# Tuning a nanobody against a CoA-binding domain protein

We start with a nanobody of 113 residues, modelled against a CoA-binding domain-containing protein from Bacteroidota. The target sequence may represent a single domain of that protein.

The target: MKRTLIIGASVNPSRYANIAANKLVAFGHQILLLGLKKGTLLGETIQTEKVNWENVDTVTLYINPTRQPEYYDYIISLNPKRVIFNPGTENAEFQSILLSKNIIPVEACTLVMLVTGQY

The starting nanobody: QVQLQESGGGLVQPGGSLRLSCAASGTDYSLYYMGWYRQAPGKERELVASILYDGRTNYAESVEGRFTISRDNVKNTLYLQMNSLKPEDTAMYYCRDEILESWGQGTQVTVSS

Backbone model:
């Protein structure tokens, strides 16, 4: 079980962040949700403010690279084991910063990792 | 919900070629992990080919070198180019979204002289 923060969470079922939340729970993972609009998804509240969560194993990014800089310090402060850069979210600058903090950057699709047993 | 619709099947002679298409529809849909399957009469449905978002492909041994899976992300369409067709390739062919576990309705390929 990997306690996972989704950044870019949405209640919109056509968004990949929403599909990822559903798959994570189906595979037995706890989810934490941060997004632009408050809502409820799978019994969890989508927070619109940066909550200081504890014991975050994985952060998975569903926000484009231009929105990522405002999250750098926040994500580092959570001290996750890894940060997943889903397709379209790749950010070489942030990946370098993460490496310098002993946080593993992973360029992969969260959904593909889940369905192939590589999560 | 995603809807998958196959086309391009038909009757072809041994040694011939067909190109199957699978049109995907749905808001904000992407072809991250897709497969082609086939089912011959009296047999179980089997994986023929798969393709990941990063271009990695896998093929069943029986079709390797003859079939090519590809996709067009602008058209949201999955393809299967089938060359050097054999009577043993006769089957109903289905596309599948491996993430959503959604199936198309299938398109018939018949290889016969």
């Amino acid at each position: 079980m990997k306690r996972t923060l989704i950044i870019g969470a949405s209640v919109n079922p056509s968004r990949y962040a929403n599909i990822a939340a559903n798959k994570l729970v189906a595979f037995g993972h706890q989810i934490l949700l941060l997004g632009l609009k408050k809502g409820t998804l799978l019994g969890e509240t989508i927070q619109t403010e940066k909550v200081n969560w504890e014991n975050v194993d994985t952060v998975t990014l569903y926000i484009n690279p231009t929105r990522q800089p405002e999250y750098y310090d926040y994500i580092i402060s959570l001290n996750p084991k890894r940060v997943i850069f889903n397709p379209g979210t790749e950010n070489a600058e942030f990946q370098s910063i993460l490496l310098s903090k002993n946080i593993i950057p992973v360029e992969a699709c969260t959904l593909v990792m889940l369905v192939t047993g590589q999560y | 919900q995603v809807q998958l619709q196959e086309s391009g099947g038909g009757l072809v002679q041994p040694g011939g070629s067909l190109r199957l298409s699978c049109a995907a529809s749905g808001t904000d849909y992407s072809l991250y992990y897709m497969g082609w399957y086939r089912q011959a009469p009296g047999k179980e449905r089997e994986l023929v080919a798969s393709i990941l978002y990063d271009g990695r492909t896998n093929y069943a041994e029986s079709v390797e070198g003859r079939f090519t899976i590809s996709r067009d992300n602008v058209k949201n369409t999955l393809y299967l180019q089938m060359n050097s067709l054999k009577p043993e390739d006769t089957a109903m062919y289905y596309c599948r979204d491996e993430i959503l576990e959604s199936w198309g309705q299938g398109t018939q390929v018949t290889v016969s002289s």

Everything we will see, structures and binding outcomes alike, is computed rather than measured. Residues are numbered sequentially along each chain, without an antibody numbering scheme.

All three binding loops reach the target. In CDR1, S30 makes a backbone hydrogen bond to the target's Y16, Y32 rests against Y16, P87 and C109, and Y33 covers the helical residues V115 and T116. In CDR2, L52 touches the target's V112, while Y53 lies against P87, A108, C109 and V112 and hydrogen-bonds to the backbone of C109. In CDR3, I99 makes a backbone hydrogen bond to the target's K23 and nestles against L111, V112 and V115, and L100 meets I19.

Each step changes the nanobody and compares it with the best design so far, which we call the reference.

## 1. S30K/L31F/D54N

For the S30K/L31F/D54N variant, the predicted strength of binding grows. In CDR1, K30 keeps the backbone hydrogen bond to the target's Y16 and now also leans on that residue, as lysine's long hydrocarbon stem allows. Neighbouring position 31 and position 54 in CDR2 make no lasting contact before or after, and the binder's L52 slips off V112.

The added packing could explain the gain, but the changes arrive together and we cannot credit any one. All three go into the reference.

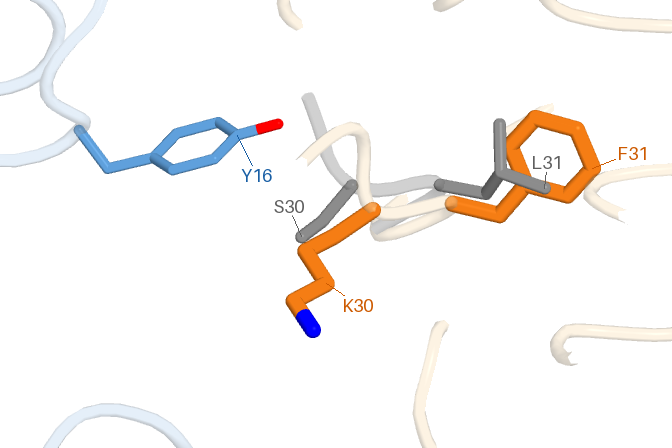
S30K and L31F near the target's Y16, with old side chains in gray, new ones in orange and target residues in blue. The close-ups each come from a single predicted structure, whose polar contacts are dashed; the text follows the consensus of the predictions, so the two can differ.

## 2. D28L/Y32M/Y53S

Built from the new reference, D28L/Y32M/Y53S is predicted to be much the weaker binder. D28 in CDR1 only grazes the target's Y16, but the two tyrosines together cover Y16, P87, C109 and V112. Methionine lacks their flat ring, and serine has far less reach. The variant has no reliable modelled pose, so blaming the lost rings is an inference. We keep the reference.

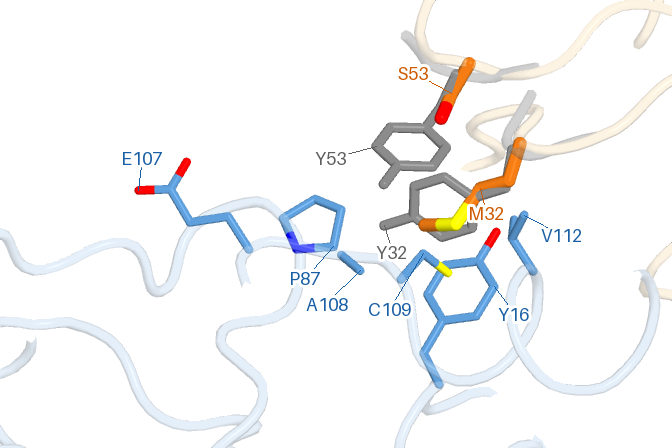
Y32M and Y53S beside the target's Y16, P87, C109 and V112.

## 3. Y53H/E101D

Set against the reference, Y53H/E101D has far inferior predicted binding. In the reference, Y53 hydrogen-bonds to the target's C109 backbone, and E101 in CDR3 forms a salt bridge with the target's K23. Both replacements are shorter and might fall short of those partners. With no trustworthy pose for the variant, we cannot tell which matters more, and neither is kept.

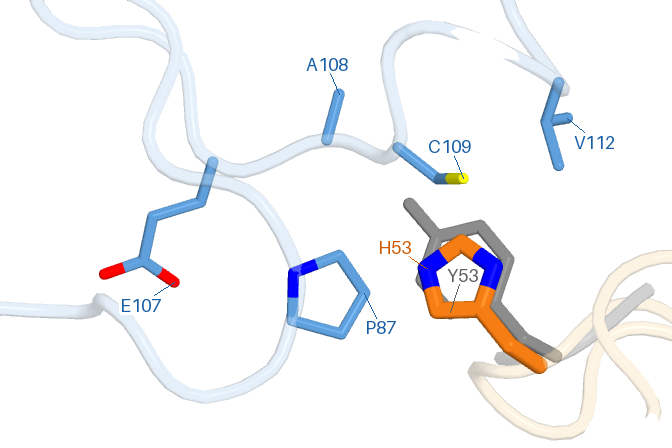
Y53H facing the target's P87, A108, C109 and V112.

## 4. Y33G/I99L

With Y33G/I99L, predicted binding shrinks sharply. Glycine removes the ring that covers the target's V115 and T116 and makes CDR1 more flexible. Leucine stays hydrophobic but branches farther from the backbone than isoleucine, which may alter the fit against L111, V112 and V115. The placement of the binder becomes uncertain, either change could be responsible, and we drop both.

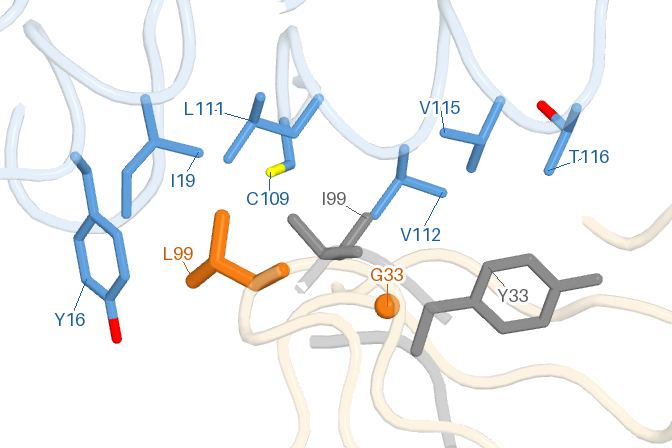
Y33G and I99L along the target's L111, V112, V115 and T116.

## 5. L100V

The L100V variant is expected to be a weaker binder than the reference. Leucine at this CDR3 position lies against the target's I19, whereas the shorter valine only brushes it. The binder's Y32 also loses its contact with P87, so a small trim in one loop appears to be felt in another. Leucine stays.

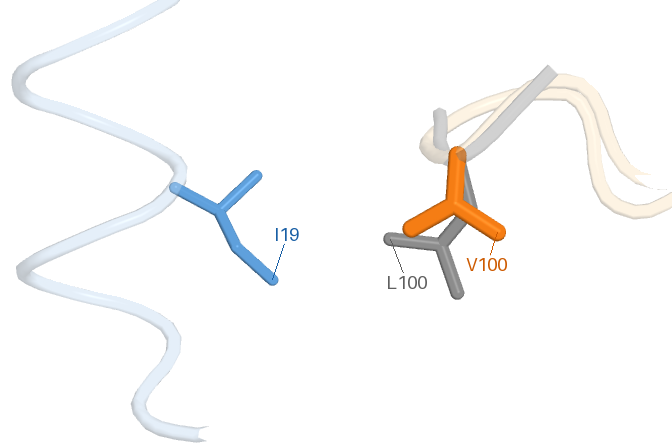
L100V next to the target's I19.

## 6. R56K

The predicted binding of R56K is essentially indistinguishable from that of the reference. Neither side chain at this CDR2 position settles on the target, and both are positively charged, so the interface probably sees little difference. We continue with arginine.

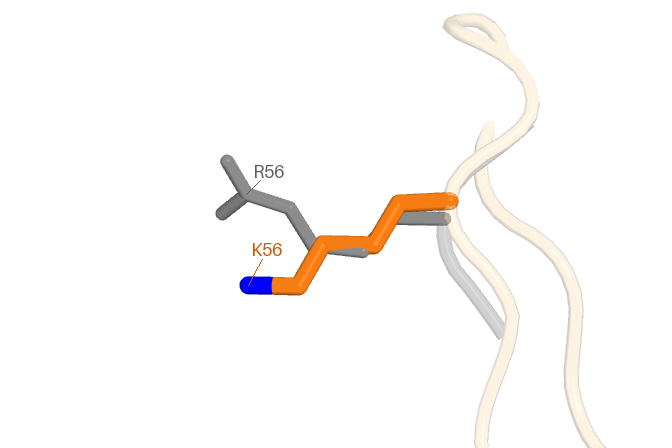
R56K, with no target residue close enough to be drawn.

## 7. E98Q/L100Y

For E98Q/L100Y, the computed strength of binding falls steeply. Both positions are in CDR3, where E98 just skims the target's V115 and L100 meets I19. Glutamine removes a charge at nearly constant size, while tyrosine brings a bulky ring that may not fit beside I19. The variant finds no dependable pose in which to check that idea, and we set both changes aside.

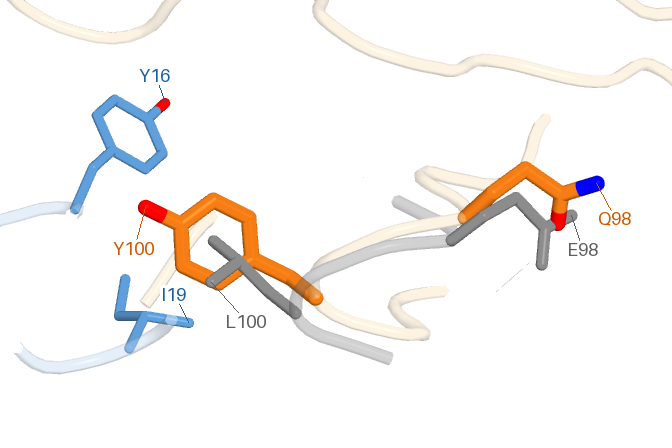
E98Q and L100Y, shown with the target's Y16 and I19.

## 8. Y53M

Y53M is predicted to be by far the weaker binder, and here position 53 changes alone. Methionine is hydrophobic, but it has neither tyrosine's ring to lay against the target's P87, C109 and V112 nor its hydroxyl to offer the C109 backbone. No convincing pose emerges, which suggests that this site needs more than a greasy side chain. Y53 remains.

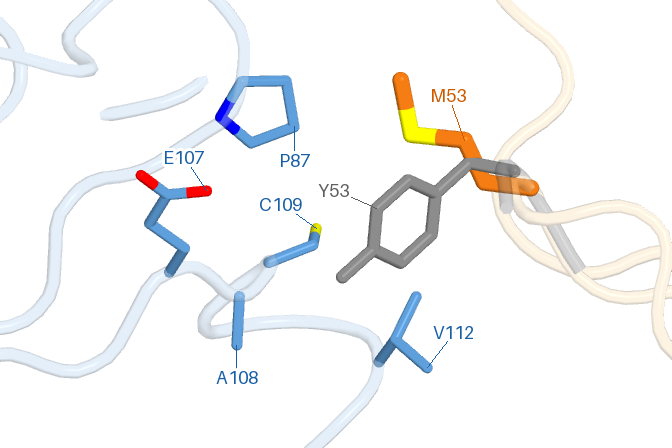
Y53M beside the target's P87, A108, C109 and V112.

## 9. Y33R

Compared with the reference, Y33R is far inferior in predicted binding. Tyrosine covers the target's V115 and T116, an uncharged patch of helix. Arginine is large too, but it is flexible and carries a charge that these residues cannot balance. The pose is unresolved, though a need for a broad, neutral side chain would fit both this result and the earlier glycine variant. We retain Y33.

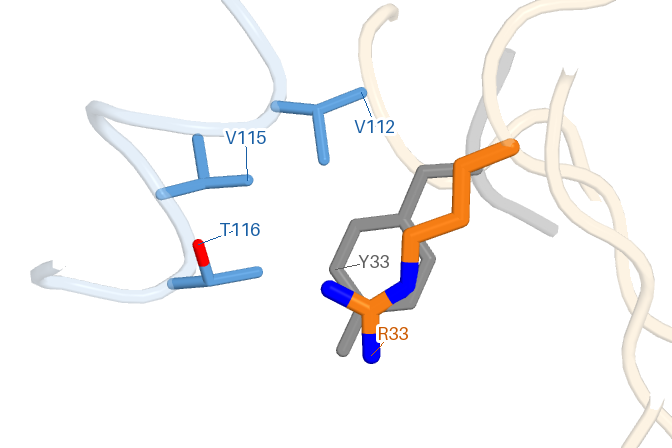
Y33R near the target's V112, V115 and T116.

## 10. N58K/E98A

For N58K/E98A, the predicted strength of binding rises. Position 58 in CDR2 has no persistent contact as either residue, and A98 skims the target's V115 just as glutamate does. Elsewhere, the binder's Y53 recovers the contact with A108 that it has in the starting design.

Removing an acid from the edge of a hydrophobic patch may help, but the contacts at the changed positions do not explain the gain or say which change supplies it. Both enter the reference.

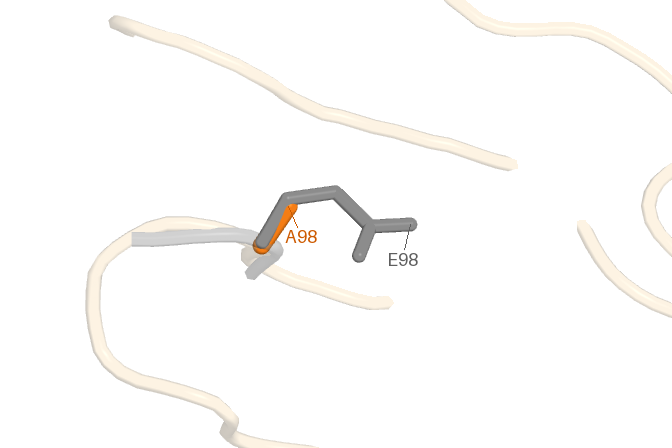
E98A, with no target residue near enough to appear.

## 11. Y29K

Built on that reference, Y29K is predicted to be the weaker binder. Tyrosine at this CDR1 position hardly reaches the target's Y16. Lysine lies against S14, Y16 and I19 and hydrogen-bonds to the backbone of S14. Meanwhile, the binder's K30 stops packing on Y16, and Y53 loses A108.

The new contacts may come at the cost of how the rest of the binder sits, so we have to read the whole interface. The change is not kept.

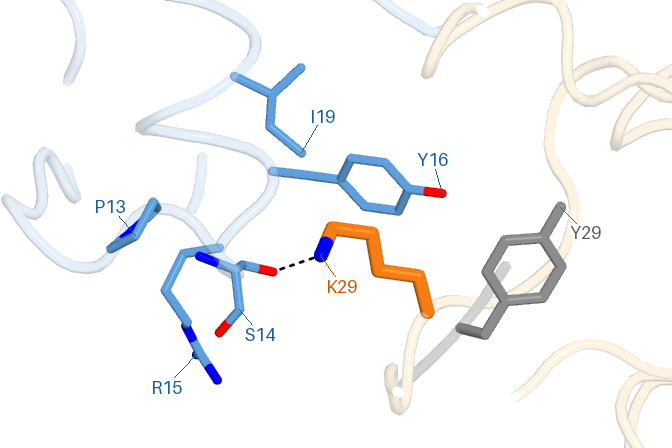
Y29K among the target's S14, Y16 and I19.

## 12. K30G/Y53L/I99L

The predicted binding of K30G/Y53L/I99L is far inferior to that of the reference. Glycine removes the stem that leans on the target's Y16, L53 lacks the ring and hydroxyl used around C109, and L99 reshapes the side chain facing L111, V112 and V115. The model cannot place this variant with confidence. Losing Y53 could be enough, given step 8, so we learn little about the other two changes. None goes forward.

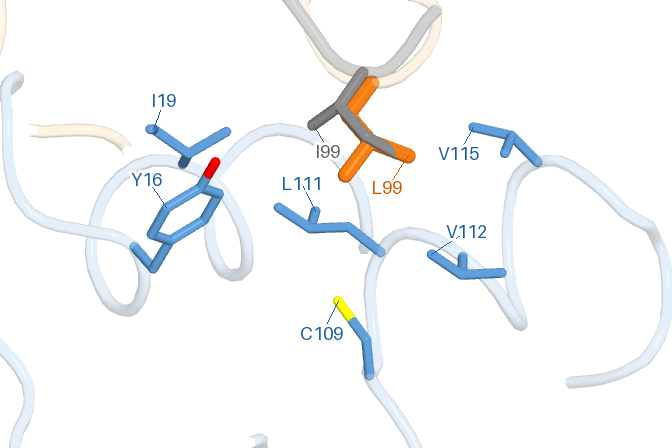
I99L facing the target's L111, V112 and V115.

## 13. Y29L

With Y29L, the expected strength of binding drops greatly. The variant has no well-defined pose, although tyrosine here makes only glancing contact with the target's Y16. Direct contacts cannot account for so large an effect. Perhaps the ring supports the shape of CDR1 in a way that neither leucine nor lysine can. The reference stands.

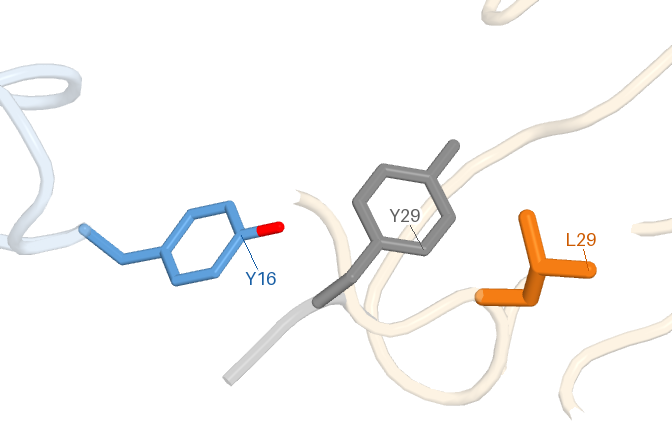
Y29L near the target's Y16, with the variant laid onto the earlier design's pose.

## 14. Y29W

The Y29W variant is predicted to be a stronger binder than the reference. Like tyrosine, tryptophan only brushes the target's Y16, so again the contacts offer no explanation. Both aromatic residues fare better than lysine or leucine, which is consistent with a large ring helping to organize the loop. W29 joins the reference.

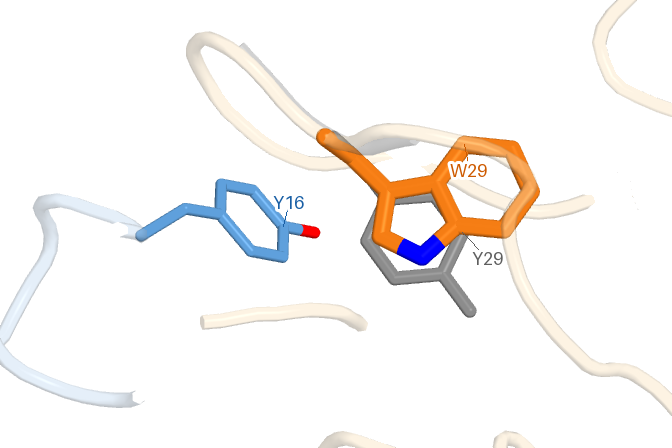
Y29W near the target's Y16.

## 15. L52K/Y53H

Set against this reference, L52K/Y53H has inferior predicted binding. L52 is by now back in contact with the target's V112, and lysine preserves that contact. H53 still touches C109 and V112 but gives up P87, A108 and the hydrogen bond to the C109 backbone. The smaller ring seems to do only part of tyrosine's job, although the new charge at 52 may contribute. We keep neither change.

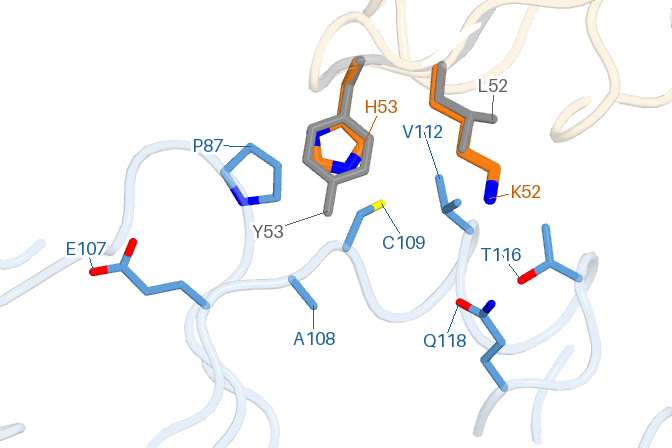
L52K and Y53H, shown with the target's P87, A108, C109 and V112.

## 16. Y32E

For Y32E, the predicted strength of binding shrinks dramatically. Glutamate still reaches the target's Y16 and C109 but loses P87. The binder's L100, which has drifted off I19 in the reference, returns to it without making up the loss. Aromatic rings pack well against proline, and replacing one with an acid in a largely nonpolar site is probably costly. Y32 stays.

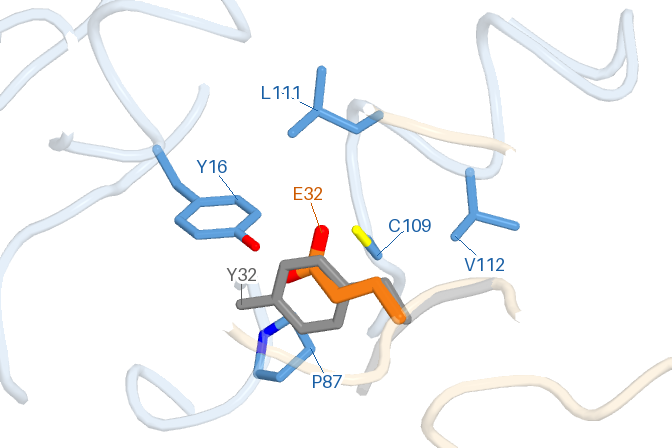
Y32E beside the target's Y16, P87 and C109.

## What this target wants

The best design overall comes from step 14 and carries Y29W/S30K/L31F/D54N/N58K/E98A. It has a confidently modelled interface and is predicted to bind far better than the starting nanobody.

Its sequence: QVQLQESGGGLVQPGGSLRLSCAASGTDWKFYYMGWYRQAPGKERELVASILYNGRTKYAESVEGRFTISRDNVKNTLYLQMNSLKPEDTAMYYCRDAILESWGQGTQVTVSS

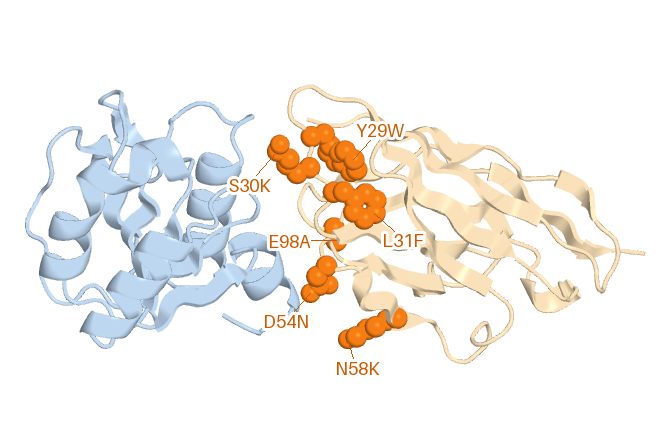
The whole final complex, with the target in pale blue, the binder in pale orange and the side chains that differ from the start as orange spheres.

The predictions favor a binder that keeps three tyrosines on a mostly hydrophobic surface: Y32 against the target's Y16, P87 and C109, Y33 over V115 and T116, and Y53 across P87, A108, C109 and V112, with its hydrogen bond to the C109 backbone. Around them, the binder's L52 and I99 add nonpolar packing on the helix bearing V112, K30 engages Y16, and I99 and E101 hold K23 through a backbone hydrogen bond and a salt bridge. These supporting positions are never changed alone, so their exact requirements are less certain.

At the rim, the predictions favor a large aromatic at binder position 29 and leucine over valine at 100, while 56 accepts either arginine or lysine. They argue against a charge at 32 or 33, against giving up the tyrosine at 53, and against adding contacts at the edge when established ones are lost in exchange.